# Mutating an antibody Fv against a four helix bundle protein

The target is a four helix bundle protein from a Planctomycetota bacterium, and the sequence used here may be a single domain of it.

Target sequence: MRFEELRVWQEARKLVRDVHVALKHLRNDAGLGDQMRRAAISVVSNIAEGNDRGTSREFRQFLIIARGSCGELRAQLYVASDLGYLDEGRFTELTTQASVLSKMLSAFIASLTKQ

The site spans two helical stretches. One is rich in charged residues, including E5, R7, E11 and K14. The other presents nonpolar V100, M104 and F108 alongside T96, Q97 and K103.

The binder is an antibody Fv that starts as: VH: EVQLQQSGAELVKPGSSVKISCKTSGDDILFLAINWVKQSHGKSLEWIGNIEAYNDETRYNQKFKGKATLTVDKSSSTAYIQLNSLTSEDSAVYYCARNNLLDPSINDIYLDYWGQGTTLTVSS VL: DIVMTQSPASLSASVGDTVTITCRASEFISNYLTWYQQKQGGSPQLLVYAASNLADAVPSRFSGSGSGTQFSLKINRLQPEDFGTYYCQHGYSYPLAFGGGTKLEIK

A model of the two together, with the target as the first chain:
């Protein structure tokens, strides 16, 4: 299966878009925005790379890394909110997306373990 | 208990619009994609589209773009399909059905529970 | 778009018979093939997912098989409650698509 057809990849792609939109006007943030954008891209990139590896074991390892990056982003969203970089509505939307994606990644990882 | 309860049958005139509801219970709608399917006179099923509740993202079968609009109200756990510019060809049974985003088989899009169906009759 | 071709369109069988329904995809769909059962007057119900996994509470006389583009649903020792219409559906990509159905009738 091509990674573009994976549901978890499609949801990760949306998260990257939404993070970039939420941060596009952010300035003087001590690099937090760049870290958040990198964490979001890491989710998408690791899902794609894992899919294109030859084994379920390798795919599982890259999905674990992607889930880790998703958790990193979720933590950074709290920091961004605390510092006033995100309004409450945007914070809730993005943390919900990151949480749902993390649970989807966990379900996928579990399915590869049972194979 | 998992349940999808649809609104009742509709008899409408050509050119009008109708909105059909699908209330979910048992699982949190936040982790569901609600799909809509048309069945004409006991014929094959046609996928209309779906909506993912947590992000309001919609997908439509190209055949139904402009005909159908999908929405969701998370606070009431209810999904909706609005059908516009109705003609007799829109007379059918409309089903909602769910895909669980947390299902271990997340790469396989299948519909684990279905509503009871809503009969739409468009009469001249 | 992926087209699902289901055969036969109808099938008559007696209680106790073994029947097989087939479904072909116009493109590769891995094992992302689902079977639904629709009894008269009812909604479709999940029967088999991922080509071969029985849904909860589905009797073991049902079995699904296949991968790639060719799939089958087999029903051993037909019971009165098994008569109705069966649909296959691919879940490989959007748009989702169903087969034309197989009406399984008593006799």
């Amino acid at each position: 299966m091509r990674f573009e057809e994976l549901r978890v990849w499609q949801e990760a792609r949306k998260l990257v878009r939404d993070v970039h939109v939420a941060l596009k006007h952010l300035r003087n943030d001590a690099g937090l925005g760049d870290q958040m954008r990198r964490a979001a891209i890491s989710v998408v990139s690791n899902i794609a790379e894992g899919n294109d590896r030859g084994t379920s074991r390798e795919f599982r390892q890259f999905l674990i890394i992607a889930r880790g990056s998703c958790g990193e982003l979720r933590a950074q969203l709290y920091v961004a909110s605390d510092l006033g970089y995100l309004d409450e509505g945007r914070f809730t939307e993005l943390t919900t997306q990151a949480s749902v994606l993390s649970k989807m990644l966990s379900a996928f990882i579990a399915s590869l373990t049972k194979q | 208990e998992v349940q999808l309860q649809q609104s009742g049958a509709e008899l409408v005139k050509p050119g009008s619009s109708v909105k059909i509801s699908c209330k979910t219970s048992g699982d949190d709608i936040l982790f569901l994609a609600i799909n809509w399917v048309k069945q004409s006179h006991g014929k094959s099923l046609e996928w209309i589209g779906n909506i993912e509740a947590y992000n309001d993202e919609t997908r439509y079968n190209q055949k139904f773009k402009g005909k159908a609009t999908l929405t969701v109200d998370k606070s009431s756990s209810t999904a909706y399909i609005q059908l516009n510019s109705l003609t007799s060809e829109d007379s059918a049974v409309y089903y909602c059905a769910r895909n669980n985003l947390l299902d271990p088989s997340i790469n396989d899009i299948y519909l684990d529970y279905w509503g009871q169906g809503t009969t739409l009759t468009v009469s001249s | 778009d992926i087209v699902m071709t289901q055969s036969p369109a109808s099938l008559s069988a007696s209680v106790g018979d073994t029947v097989t329904i087939t479904c072909r995809a116009s493109e590769f769909i891995s094992n992302y093939l689902t079977w639904y059962q629709q009894k008269q007057g009812g909604s479709p119900q999940l029967l088999v997912y991922a080509a071969s996994n029985l849904a909860d509470a589905v009797p073991s006389r049902f079995s699904g098989s296949g991968s790639g583009t060719q799939f089958s649903l087999k029903i051993n020792r037909l019971q009165p409650e098994d008569f109705g219409t069966y649909y296959c559906q691919h879940g490989y990509s959007y748009p989702l698509a169903f087969g034309g159905g197989t009406k399984l009738e008593i006799k």

Binder residues carry H: for the heavy chain or L: for the light chain and are numbered sequentially along each, while target residues have no prefix. Every structure and outcome here is computed, with nothing measured in a lab. Each candidate is built on the working design, the best so far, and compared with it.

## H:Y54I

Is the H:Y54I variant predicted to bind less well than the starting design? Yes, less well. In CDR-H2, H:Y54 hydrogen-bonds to E11 and rests against T96, Q97 and V100. With isoleucine, the binder cannot be placed reliably. A shorter, branched side chain may be a poor substitute for the flat ring, and the mutation is dropped.

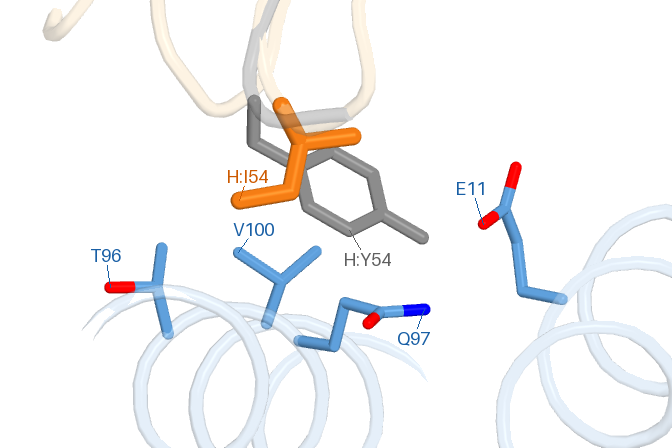
H:Y54I is shown with the old side chain in gray, the new one in orange, and target residues E11, T96, Q97 and V100 in blue. Each close-up shows one of several predicted models, with close polar atoms joined by dashes; a bond that most other predictions lack is treated as absent in the text.

## H:E57D/N107P

Where should H:E57D/N107P rank against the working design in predicted binding? Below it. H:E57 in CDR-H2 lies against K14, and H:N107 in CDR-H3 against L6, but the variant's pose is uncertain. Aspartate shortens the side chain's reach, while proline restricts the backbone. Either could be responsible, and neither is kept.

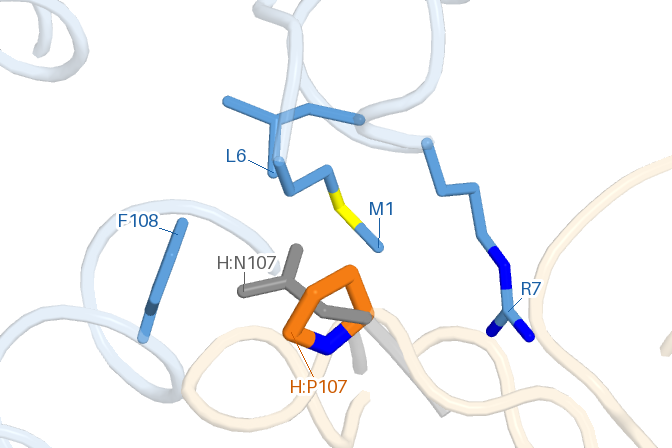
H:N107P appears near M1, L6, R7 and F108, with the variant laid onto the earlier design's pose.

## H:S105H

True or false: would H:S105H boost predicted affinity? False; it stays about level. Neither serine nor the larger histidine makes lasting contact with the target from this CDR-H3 position, which may explain the indifference. Serine stays.

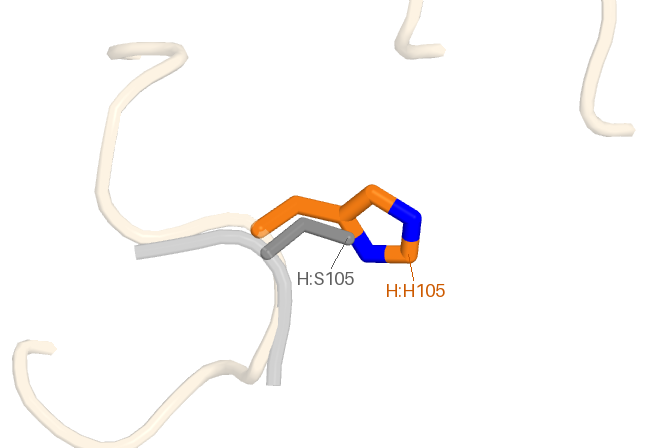
H:S105H is shown with no target residue close enough to draw.

## H:L101A

Does H:L101A undermine the working design's modelled binding? Yes, it does. H:L101 in CDR-H3 leans on R7, whose long side chain offers nonpolar surface as well as charge. Alanine probably cannot reach that far, and the variant yields no dependable pose. Leucine is retained.

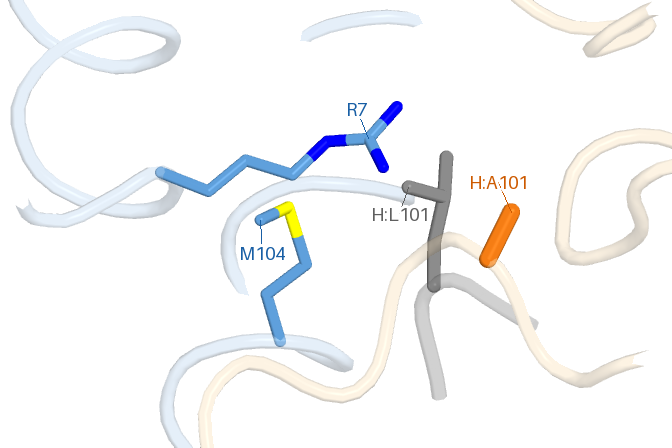
H:L101A is shown beside R7 and M104.

## H:R59Y/L101F

Which way does predicted binding move with H:R59Y/L101F? Downward. H:R59 in CDR-H2 forms a salt bridge with E11, although it also sits near the like charge of K14, and H:L101 touches R7. The variant's placement is too uncertain to assign contacts. Losing the positive charge could hurt, as could fitting a rigid ring into leucine's space. The pair is discarded.

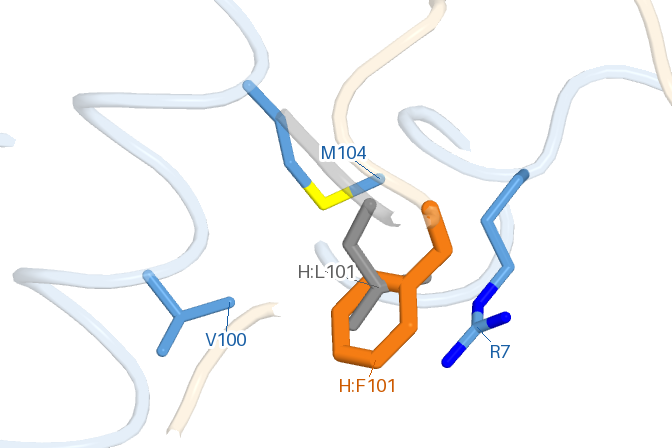
H:L101F is shown with R7, V100 and M104.

## H:N107E

Would H:N107E strengthen the binder's modelled grip? No, it weakens it. The asparagine sits against L6, whereas the glutamate variant has no trustworthy pose. A longer, negatively charged side chain may be unwelcome near the target's E5. The starting design remains the working design.

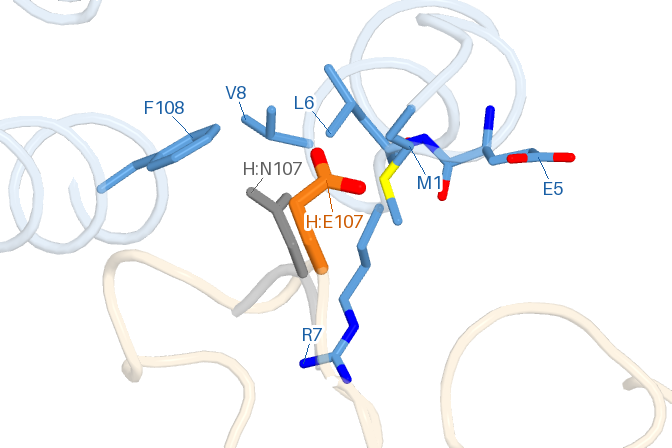
H:N107E appears among M1, E5, L6, R7, V8 and F108, with the variant laid onto the earlier design's pose.

## H:Y54F

Is the H:Y54F variant expected to bind less well than the working design? No, it is predicted to bind better. Phenylalanine keeps the ring against Q97 and V100, giving up the T96 contact and the hydroxyl's hydrogen bond to E11. Meanwhile R7 changes partners, gaining a salt bridge with H:E52 and losing its hydrogen bond to H:N99 and its contact with H:L101.

Taken with the isoleucine result, this suggests that the aromatic ring matters and the hydroxyl is dispensable. H:Y54F is carried forward.

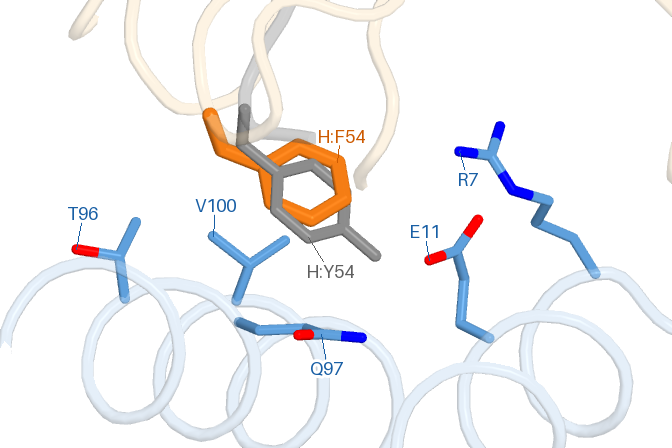
H:Y54F is shown with R7, E11, T96, Q97 and V100.

## H:F31M/P104I

How should H:F31M/P104I rank against the working design in computed binding? Above it. In CDR-H1, methionine covers V100 and K103 as phenylalanine does, and in CDR-H3, isoleucine takes over proline's contact with S111. Elsewhere, H:N107 loses a hydrogen bond to the R7 backbone.

These contacts do not explain the gain. Both new residues are more flexible and may settle more comfortably, but neither can be credited alone. Both join the working design.

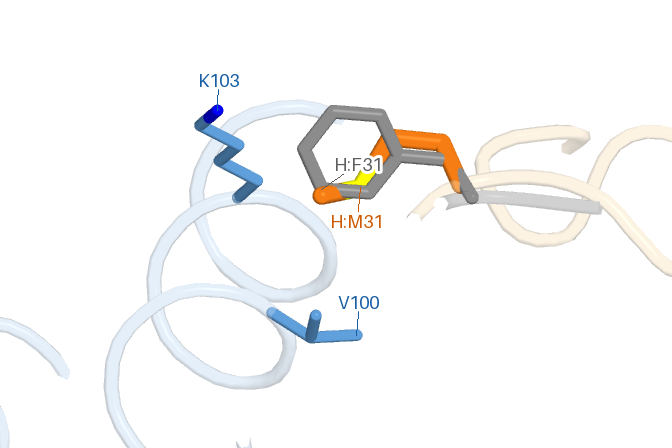
H:F31M is shown beside V100 and K103.

## H:L30P

Is it true that H:L30P would raise predicted affinity? No, it falls sharply. H:L30 in CDR-H1 only grazes T96 and V100, and proline holds no steady contact. So small a loss seems insufficient to explain the drop, and proline's constrained backbone may instead distort the loop. Leucine stays.

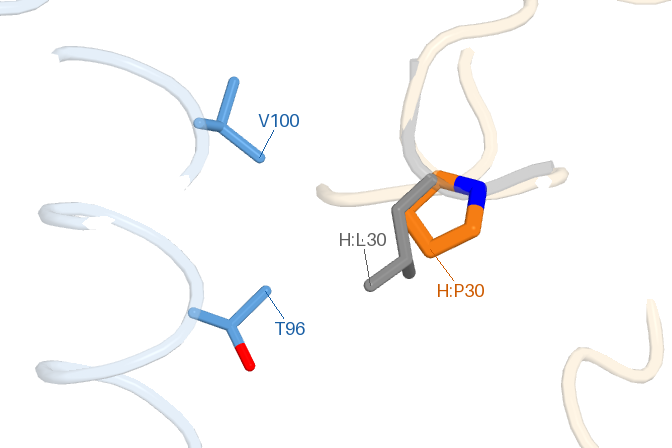
H:L30P is shown with T96 and V100.

## H:S105H alongside H:I104

Does H:S105H undercut the predicted binding of the current working design? No, it keeps pace. Histidine now reaches F108, where serine has no stable contact. The added touch brings no evident benefit, so the mutation is not adopted.

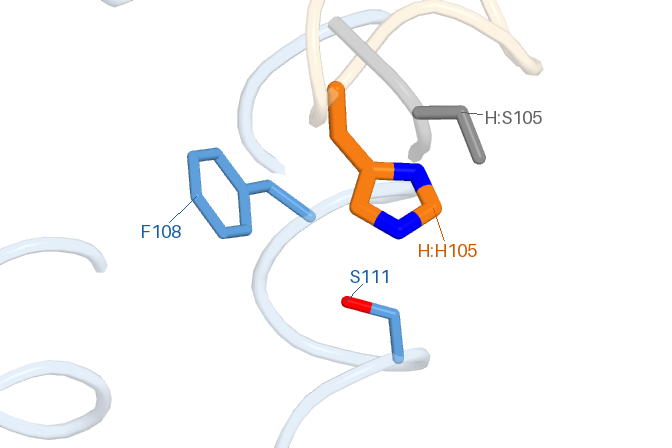
H:S105H appears near F108 and S111, with the old binder laid onto the new pose.

## H:D103G

In which direction, if any, does H:D103G shift computed binding? Upward. The CDR-H3 aspartate has no persistent target contact, and glycine merely brushes R7. The larger changes are in its neighbours: H:I104 gains a backbone-to-backbone hydrogen bond with R7, H:I106 gains one with E5, and H:S105 settles against M1. H:L102 loses its contact with K103.

Glycine allows backbone angles that other residues resist, which plausibly lets the loop pair with the target's main chain. Removing a negative charge near an acidic stretch may also help. H:D103G is carried forward.

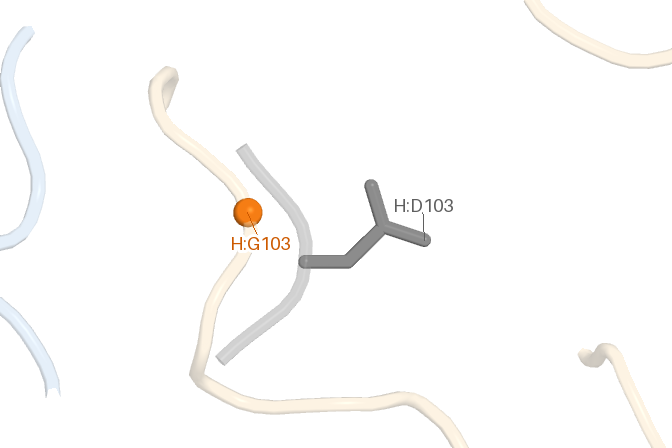
H:D103G is shown with no target residue near enough to draw.

## H:S105G/N107P

Would H:S105G/N107P tighten the predicted grip? No, it weakens it greatly. H:S105 rests on M1, while the glycine replacing it only skims M1, L6 and F108. Proline trades H:N107's light touch on E5 for contact with M1. H:L102 regains K103, but the backbone hydrogen bonds from H:I104 and H:I106 both disappear, along with H:I106's packing against E5.

Changing backbone freedom at two positions probably disrupts the loop's pairing, though the blame cannot be divided. Neither mutation is kept.

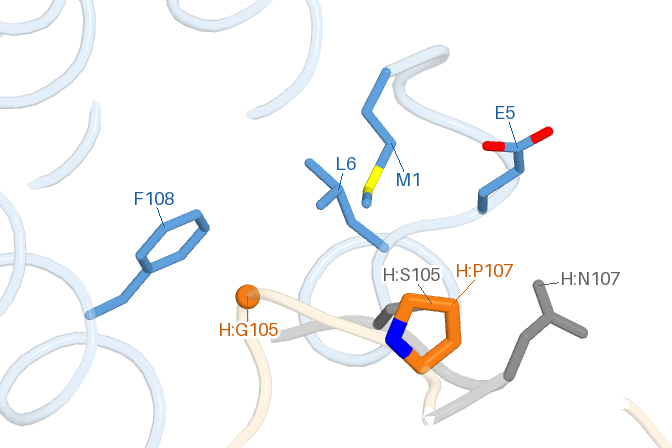
H:S105G/N107P appears with M1, E5, L6 and F108, with the old binder laid onto the new pose.

## H:N99Y/S105H

Is H:N99Y/S105H predicted to bind less well than the working design? No, about as well. In CDR-H3, H:N99 has no regular target contact, whereas tyrosine lies against R7 and hydrogen-bonds to it. Histidine keeps serine's M1 contact and adds packing and a hydrogen bond with E5. H:I106 gains a backbone hydrogen bond to R7 but loses Q10.

The new polar contacts may only repay the cost of displacing water. The working design is unchanged.

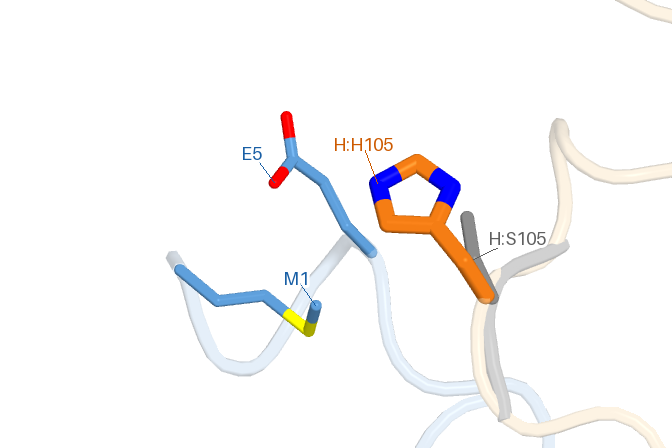
The H:S105H mutation of this pair is shown with M1 and E5.

## H:S105H alongside H:G103 and H:I104

Where does H:S105H alone rank against the working design in modelled binding? About level with it. Histidine touches both M1 and E5, where serine touches only M1, but H:I106 again loses Q10. The gain and loss may offset each other, and serine is retained.

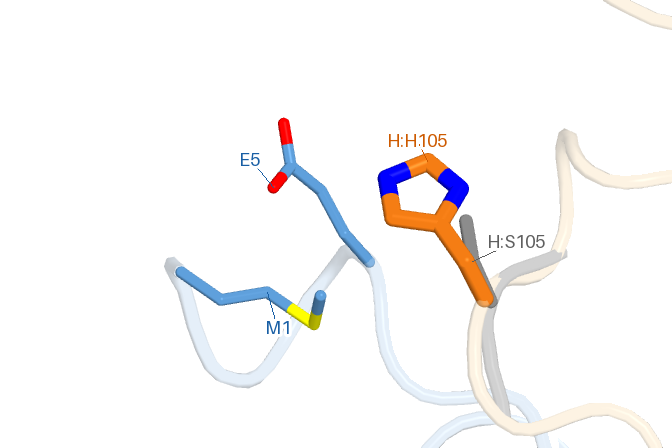
H:S105H is shown beside M1 and E5.

## What this target wants from a binder

The best design overall carries H:F31M/Y54F/D103G/P104I. Its predicted binding is far better than that of the starting design, and its interface is modelled with confidence.

Final sequence: VH: EVQLQQSGAELVKPGSSVKISCKTSGDDILMLAINWVKQSHGKSLEWIGNIEAFNDETRYNQKFKGKATLTVDKSSSTAYIQLNSLTSEDSAVYYCARNNLLGISINDIYLDYWGQGTTLTVSS VL: DIVMTQSPASLSASVGDTVTITCRASEFISNYLTWYQQKQGGSPQLLVYAASNLADAVPSRFSGSGSGTQFSLKINRLQPEDFGTYYCQHGYSYPLAFGGGTKLEIK

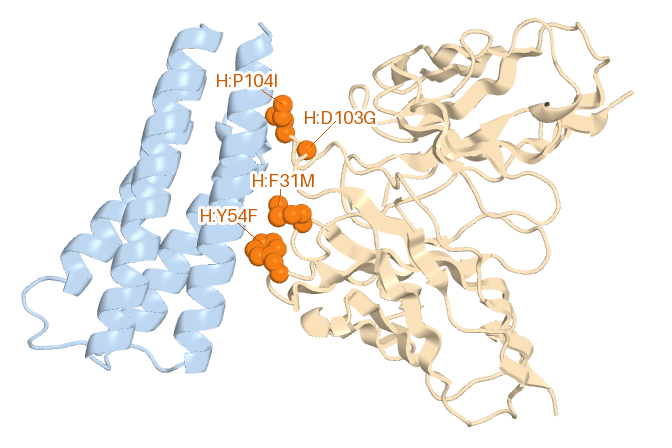
The whole final complex is shown with the target in pale blue, the binder in pale orange and the side chains that differ from the start as orange spheres.

The predictions favor a heavy-chain interface with nonpolar side chains along the helix bearing V100. These are an aromatic ring at H:F54 against Q97 and V100, H:M31 against V100 and K103, H:L102 against M104 and A107, and H:I104 against F108. H:M31 and H:I104 are supported only as a pair. Acidic side chains meet the target's positive charges in the final model, with H:D28 bridging to K103, H:E52 to R7 and H:E57 to K14, although no candidate tests these individually.

In CDR-H3, the predictions favor glycine at H:103, which appears to let H:I104 and H:I106 pair their backbones with R7 and E5. H:105 accepts serine or histidine, and extra contacts there bring no clear advantage.

They disfavor proline at H:30, isoleucine at H:54, alanine at H:101 and glutamate at H:107, as well as H:R59Y/L101F and both pairs containing H:N107P. Preserving nonpolar packing and loop shape appears to matter more here than adding side-chain hydrogen bonds.